The target is ribosome maturation factor RimM from Bacteroidales.

Target sequence: MITDNDVLQIGRLLKPHGIQGEIVLLFDKETYADIDSSFYFFDIDGIFVPFFVEEMRFHTDISAYVKFESIDDQSVAARYCNTPVFLPRTVVQSVAADNAPNFDFFVGYTVHDEKKGEIGKITFVDHSTMNVLFVVAGSETEHLIPATEDFITEIDDNQKIIRMELPEGLISL

Starting binder: MKYLEGGYLDLLALSDTKEELEARFEAAVTTPEQKENAEILLANFDEIKKHPRIRELLEEQLKKRQ

In silico complex, binder last:
Amino acid sequence: MITDNDVLQIGRLLKPHGIQGEIVLLFDKETYADIDSSFYFFDIDGIFVPFFVEEMRFHTDISAYVKFESIDDQSVAARYCNTPVFLPRTVVQSVAADNAPNFDFFVGYTVHDEKKGEIGKITFVDHSTMNVLFVVAGSETEHLIPATEDFITEIDDNQKIIRMELPEGLISL
Amino acid sequence: MKYLEGGYLDLLALSDTKEELEARFEAAVTTPEQKENAEILLANFDEIKKHPRIRELLEEQLKKRQ
Repeated sequence: MITDNDVLQIGRLLKPHGIQGEIVLLFDKETYADIDSSFYFFDIDGIFVPFFVEEMRFHTDISAYVKFESIDDQSVAARYCNTPVFLPRTVVQSVAADNAPNFDFFVGYTVHDEKKGEIGKITFVDHSTMNVLFVVAGSETEHLIPATEDFITEIDDNQKIIRMELPEGLISL
Repeated sequence: MKYLEGGYLDLLALSDTKEELEARFEAAVTTPEQKENAEILLANFDEIKKHPRIRELLEEQLKKRQ
């Protein structure tokens, strides 16, 4: 069974478009609209049901006309108006990691070092230099940690923890 | 190609069991993307088939085919 922890809402269906079953899909963010997916989960009375894309064309940066399999006329399309729309969290997070080297996604995550333990929460991602830095609020001091995949060993999105293996001397100031 | 010959939900509508649906997908799937989509439906077969609103949709599709 798919649960709320397995999926992330990326938008919602708004209204029918035309008479052949197209529906307006409004994405919550432009980054969600950039995901190329052949299906979307509809939240139908608390059950996530996959509906498969036959054709899709964008109207704006965050809205599209979508023709789904099995939704072939306006009356059927109208049944699904206002339906929240989801994708698997792994799909959304995978695309964000690939298409946006910007680590702002991890603001609010807790950094945990393999040797030193919990470092603190990422409050800000500093882009002011050529090296992107996590600004991590420790118990008594602020840590500046390079935001690089080279140091990241695991990402736990459910607990919002980013596990890192930091070089000696990076965290002691 | 994203399309599946016979349709994902259409084949679900024709299938009384997960095993029947799996067999229909094996006959129809030709690409890795189609296989991934088929597996999503198979993993959720029971929840989807028993949902009242989805059952209504699937029954309507079966009537169109007759």

All structures and outcomes here are computational predictions, and none has been checked by experiment.

## Mutant 1: Glu47 to Arg

The binder's Glu47, in helix 3, rests against the target's Met1. With Arg there, the mutant underperforms badly in silico, so the starting design remains the incumbent, the best so far. The binder adopts a different pose, with Arg47 against target Phe52 and salt-bridged to Glu69. The reversed charge may favor this arrangement at the expense of the original fit.

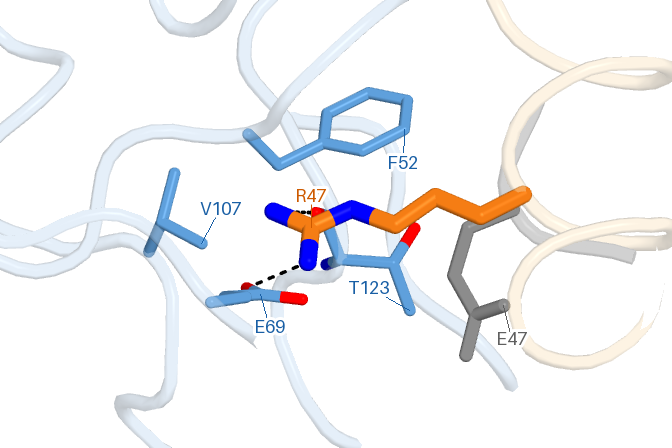
Glu47 to Arg, with the old binder laid onto the new pose: old side chain gray, new one orange, and target Phe52, Glu69, Val107 and Thr123 blue. In every panel, a dashed line is a polar contact in that particular model; only those that persist from model to model count as bonds in the text.

## Mutant 2: His51 to Trp

Binder His51, in the loop before helix 4, touches target Ile44, Asp45 and Ile47 and hydrogen-bonds to the Ile44 backbone. Predicted binding is sharply reduced by Trp. The mutant has no reliable placement, perhaps because the larger ring cannot fit while keeping that hydrogen bond.

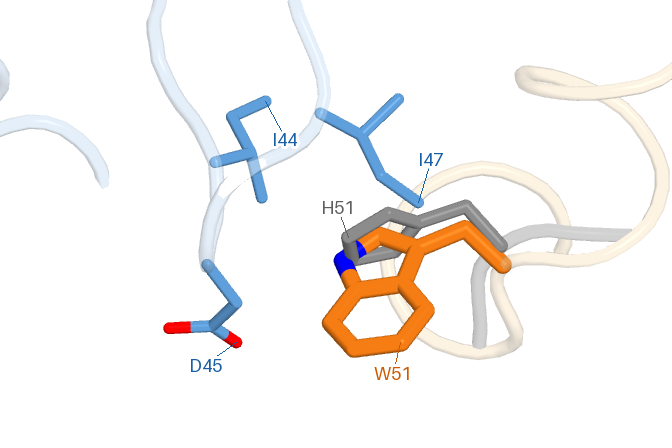
His51 to Trp, with target Ile44, Asp45 and Ile47.

## Mutant 3: Leu9 to Asn, Ile40 to Lys

Leu9, in binder helix 1, contacts target Phe51 and Ser70 and makes a backbone hydrogen bond with Glu69. Ile40, in helix 3, lies on the target's Phe39, Phe41 and Pro50. The pair comes out far behind in the prediction, with no dependable pose. Both swaps bring polar groups to a greasy surface, a likely cost, though their shares cannot be separated.

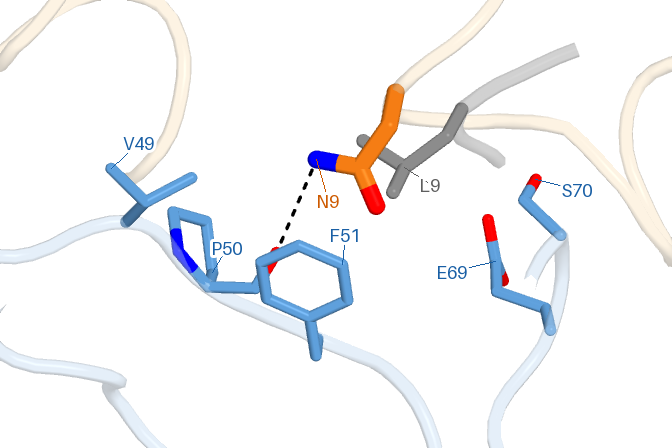
Leu9 to Asn, with target Val49, Pro50, Phe51, Glu69 and Ser70.

## Mutant 4: Leu9 to Glu

Here Leu9 changes alone, at its spot by target Phe51, Ser70 and Glu69. The swap is expected to reduce affinity greatly, and the pose becomes uncertain. Burying a carboxylate means stripping away its water, and the target's acidic Glu69 probably adds repulsion.

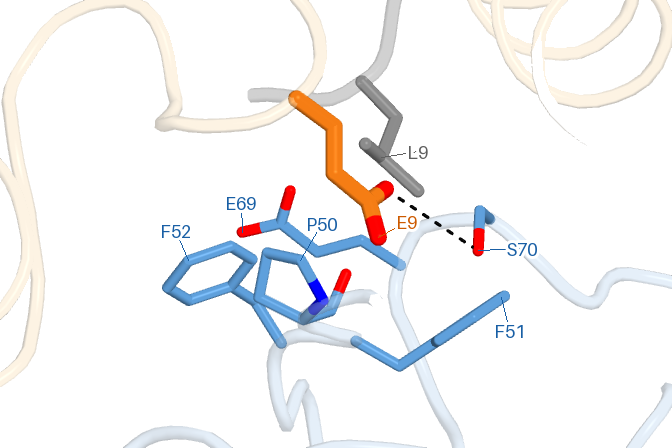
Leu9 to Glu, with target Pro50, Phe51, Phe52, Glu69 and Ser70.

## Mutant 5: Tyr3 to Arg

Tyr3, in the binder's opening loop, has no consistent contact with the target. The Arg mutant outperforms in silico and becomes the incumbent. Arg3 forms a salt bridge with target Glu54, plausibly putting an idle position to work. The loop's other contacts change too: binder Met1 gains target Ser38, while binder Lys2 loses both Ser38 and its salt bridge to Asp36.

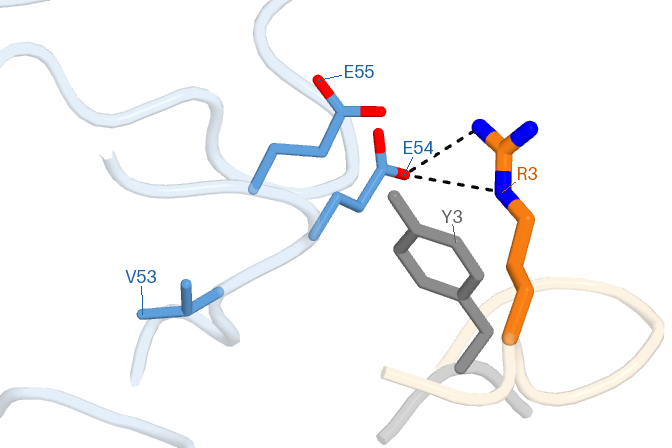
Tyr3 to Arg, with target Val53, Glu54 and Glu55.

## Mutant 6: Ile54 to Leu, Glu60 to Gln

In binder helix 4, Ile54 sits against target Ile44, Ile47 and Val49, and Glu60 pairs with target Arg79. Modelled binding falls steeply with these swaps, and no convincing pose emerges. Leu branches differently from Ile and Gln lacks the charge for a salt bridge, so either could be responsible.

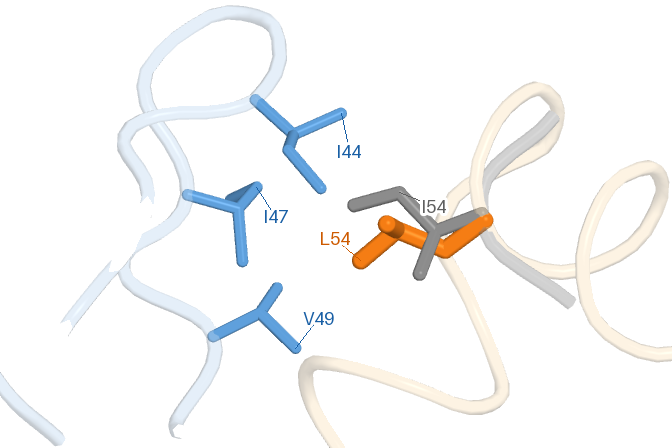
Ile54 to Leu, with target Ile44, Ile47 and Val49.

## Mutant 7: Tyr8 to Val

The binder's Tyr8, in helix 1, leans on target Phe52 and Glu69 and shares a backbone hydrogen bond with the latter. Val leaves the mutant far behind in the prediction, without a settled pose. This short side chain probably cannot cover the surface that the ring does.

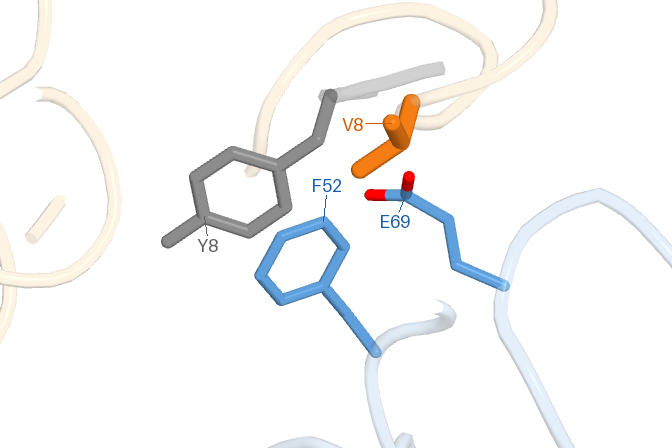
Tyr8 to Val, laid onto the earlier design's pose, with target Phe52 and Glu69.

## Mutant 8: Leu57 to Arg

Leu57, in binder helix 4, only grazes target Arg79 and Tyr80. Arg is expected to reduce affinity substantially. It does settle against Tyr80, but binder Met1 and Glu33 lose their contact and hydrogen bond, respectively, with target Ser38. A positive charge near Arg79 may be unwelcome, though that does not readily explain the distant losses.

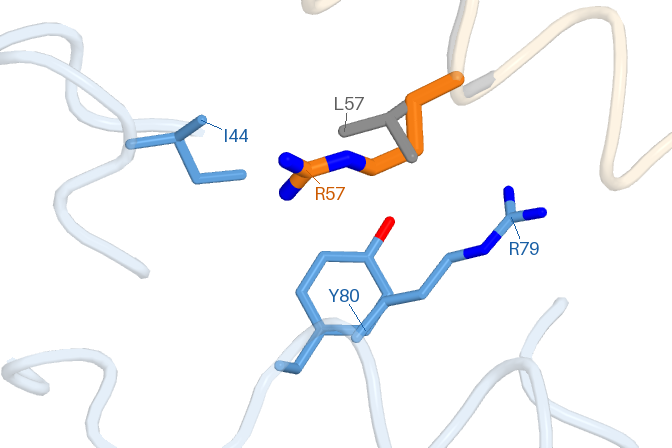
Leu57 to Arg, with target Ile44, Arg79 and Tyr80.

## Mutant 9: Ile54 to Met

Binder Ile54, on the hydrophobic patch of target Ile44, Ile47 and Val49, now changes by itself. Predicted binding is improved, and Met54 joins Arg3 in the incumbent. Met keeps Val49 and trades the two isoleucines for target Phe51. Its flexible, unbranched chain may reach that ring more comfortably.

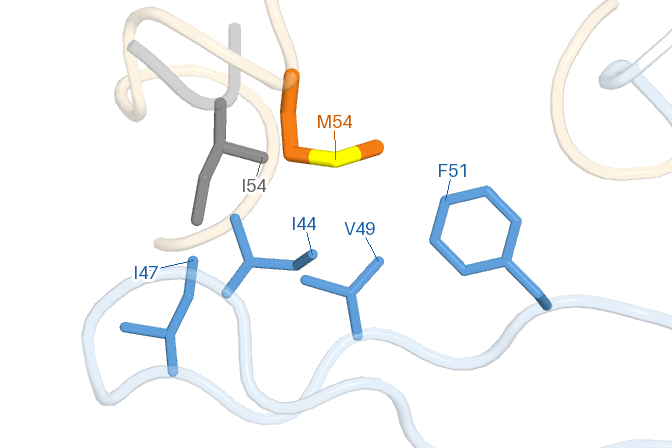
Ile54 to Met, with target Ile44, Ile47, Val49 and Phe51.

## Mutant 10: Arg53 to Ala

From helix 4, binder Arg53 touches target Ile44, salt-bridges Asp45 and hydrogen-bonds to the backbone of Arg79. The Ala mutant underperforms by a wide margin in silico. Only a faint contact with Ile44 survives, and binder Asn44 loses its hydrogen bond to the target's Phe48 backbone. Arg seems valuable for combining reach, charge and hydrogen bonding.

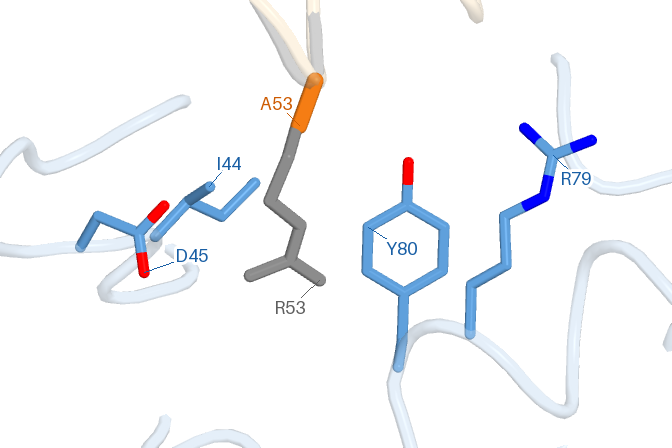
Arg53 to Ala, with target Ile44, Asp45, Arg79 and Tyr80.

## Mutant 11: Met1 to Leu, Ile40 to Phe

The binder's Met1 now touches target Val53, while Ile40 nestles against target Phe39, Phe41 and Pro50. Together the swaps put the mutant far behind in the prediction, with no trustworthy pose. Both remain hydrophobic, which suggests a problem of shape. Phe40 may crowd the target's rings, but Leu1 cannot be ruled out.

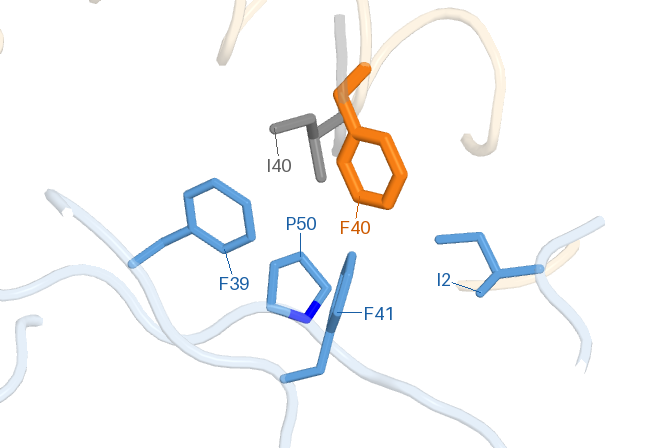
Ile40 to Phe, with target Ile2, Phe39, Phe41 and Pro50.

## Mutant 12: Arg3 to Glu, Met54 to Phe

Binder Arg3 pairs with target Glu54, and binder Met54 contacts target Val49 and Phe51. Predicted binding is heavily reduced, and the pose is unresolved. Glu3 could repel the former salt-bridge partner, and rigid Phe54 might not fit where Met does; this mutant cannot distinguish the two.

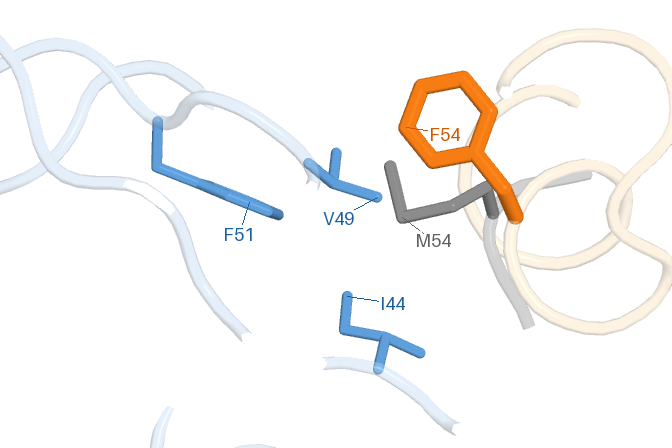
Met54 to Phe, with target Ile44, Val49 and Phe51.

## Mutant 13: Asn37 to Gly

Asn37, in binder helix 3, hydrogen-bonds to target Ser38 and touches Phe52. A large drop in affinity is expected with Gly. The position loses steady contact and the pose shifts, separating binder Leu41, Asn44 and Met54 from target Phe52, Ile2 and Phe51, respectively. Asn probably helps align the helix, which Gly may also loosen.

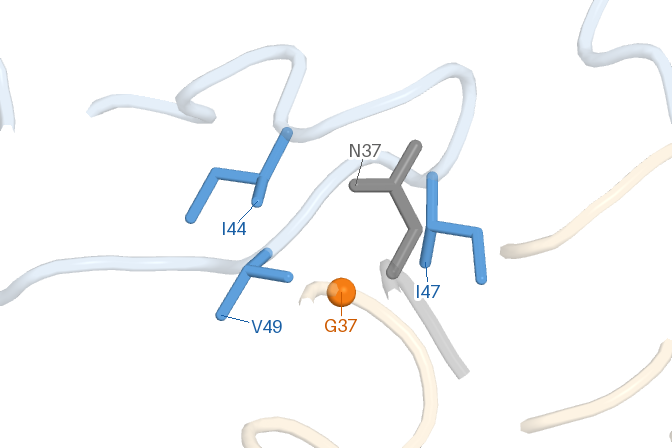
Asn37 to Gly, with the old binder laid onto the new pose and target Ile44, Ile47 and Val49 drawn.

## Mutant 14: Glu33 to Arg

Binder Glu33, also in helix 3, rests on target Ser38. This mutant strongly underperforms in silico. Yet Arg33 keeps that contact and adds a salt bridge to target Asp36. The contacts do not explain the result, a reminder that an extra salt bridge guarantees nothing.

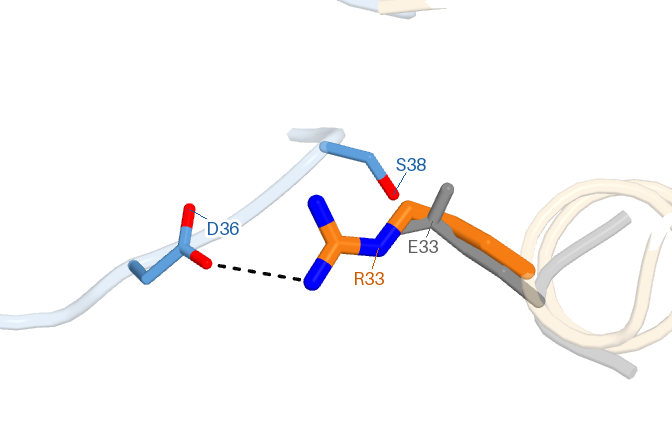
Glu33 to Arg, with target Asp36 and Ser38.

## Mutant 15: Glu33 to Val, Glu47 to Leu

These binder glutamates touch target Ser38 and Met1, respectively. The double mutant comes out behind in the prediction, though less drastically than either Arg mutant at these positions. Val33 scarcely reaches Ser38, while Leu47 keeps Met1. Binder Ile48 gains target Pro50, binder His51 switches its hydrogen bond from target Asp45 to the Ile44 backbone, and binder Asn44 loses its bond to the target's Phe48 backbone. These rearrangements may carry a net cost, attributable to neither swap alone.

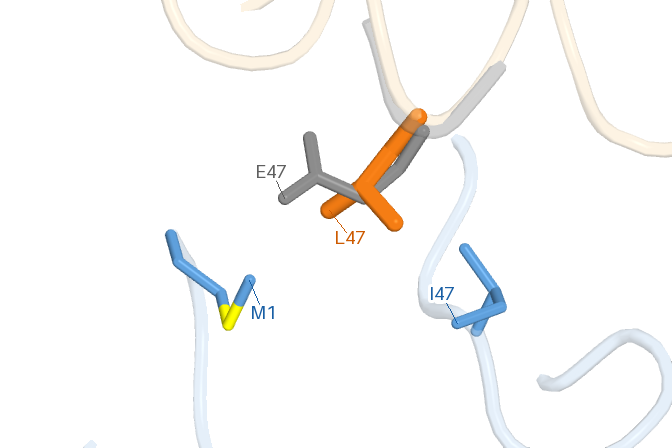
Glu47 to Leu, with target Met1 and Ile47.

## Mutant 16: Tyr8 to Trp

Binder Tyr8 still lies against target Phe52 and Glu69. With Trp, predicted binding is greatly reduced and the placement is unreliable. Since both smaller Val and larger Trp fare poorly, the site appears to need something close to Tyr in size and shape.

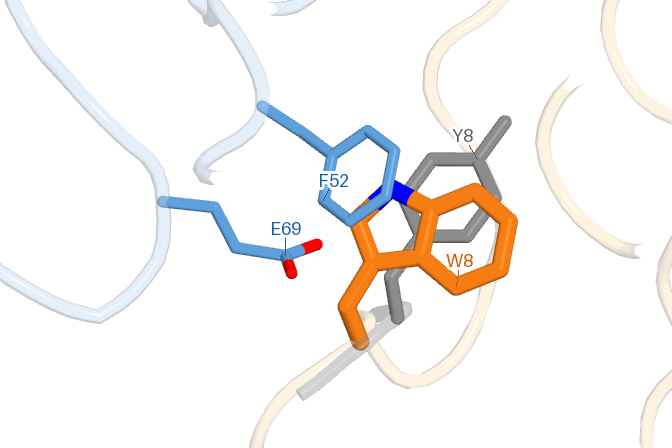
Tyr8 to Trp, laid onto the earlier design's pose, with target Phe52 and Glu69.

## Mutant 17: Glu56 to Lys

Glu56, in binder helix 4, just brushes target Arg79. Predicted binding is essentially unchanged, so the incumbent stays. Lys56 lies against Arg79 despite their like charges. Added packing may offset the repulsion, or water may screen it.

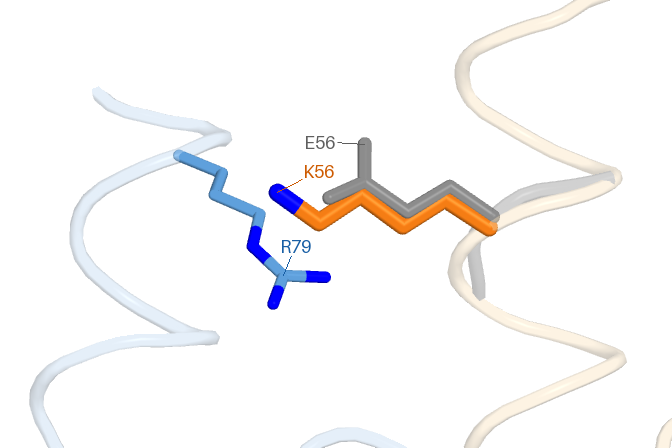
Glu56 to Lys, with target Arg79.

## Mutant 18: Leu9 to Phe, Asn44 to Gln

Binder Leu9 contacts target Phe51, Ser70 and Glu69. Binder Asn44, in helix 3, touches target Ile2 and hydrogen-bonds to the Phe48 backbone. The pair is expected to enhance affinity, and both swaps enter the incumbent.

Each new residue keeps the old contacts. Phe9 adds target Phe52, while the longer Gln44 adds target Met1, Pro50 and a hydrogen bond to the Ile2 backbone. Binder Gln61 gains a hydrogen bond to target Ser70, and Arg3 loses its salt bridge. Broader packing and extra hydrogen bonds plausibly explain the gain, but neither swap is tested alone.

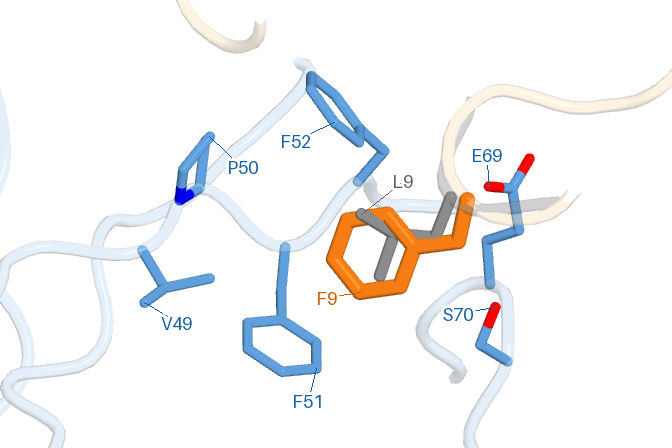
Leu9 to Phe, with target Val49, Pro50, Phe51, Phe52, Glu69 and Ser70.

## The final design

The best design carries Tyr3 to Arg, Leu9 to Phe, Asn44 to Gln and Ile54 to Met. It far outperforms the start in silico, with a confidently modelled interface.

Final binder: MKRLEGGYFDLLALSDTKEELEARFEAAVTTPEQKENAEILLAQFDEIKKHPRMRELLEEQLKKRQ

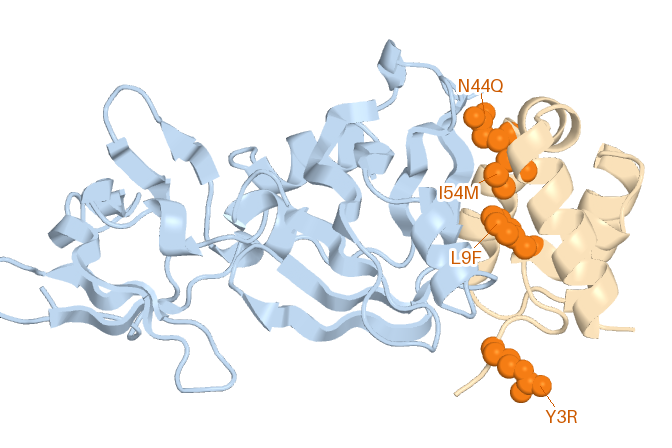
The whole final complex, with the target pale blue, the binder pale orange and side chains that differ from the start as orange spheres.

## What this target wants

The predictions favor closely fitted hydrophobic cover for the target's strand residues Phe39, Phe41 and Val49 through Phe52. The binder supplies it with Tyr at 8, a sizeable nonpolar residue such as Phe at 9, and flexible Met at 54, supported by Ile40, Leu41, Ile48 and Leu57.

Around that core, they favor polar side chains with specific partners: binder Asn37 for target Ser38, His51 and Arg53 for target Asp45, and Gln44 for the backbone of target Ile2 and Phe48. Binder Glu60 and Lys64 pair with target Arg79 and Asp72, though neither is tested individually. Arg3 helps in silico when introduced, but its salt bridge does not persist, and position 56 tolerates either charge.

The predictions disfavor an acid at binder position 9, Val or Trp at 8, Trp at 51, trimming Asn37 or Arg53, and Arg at 33, 47 or 57, even when it makes new contacts.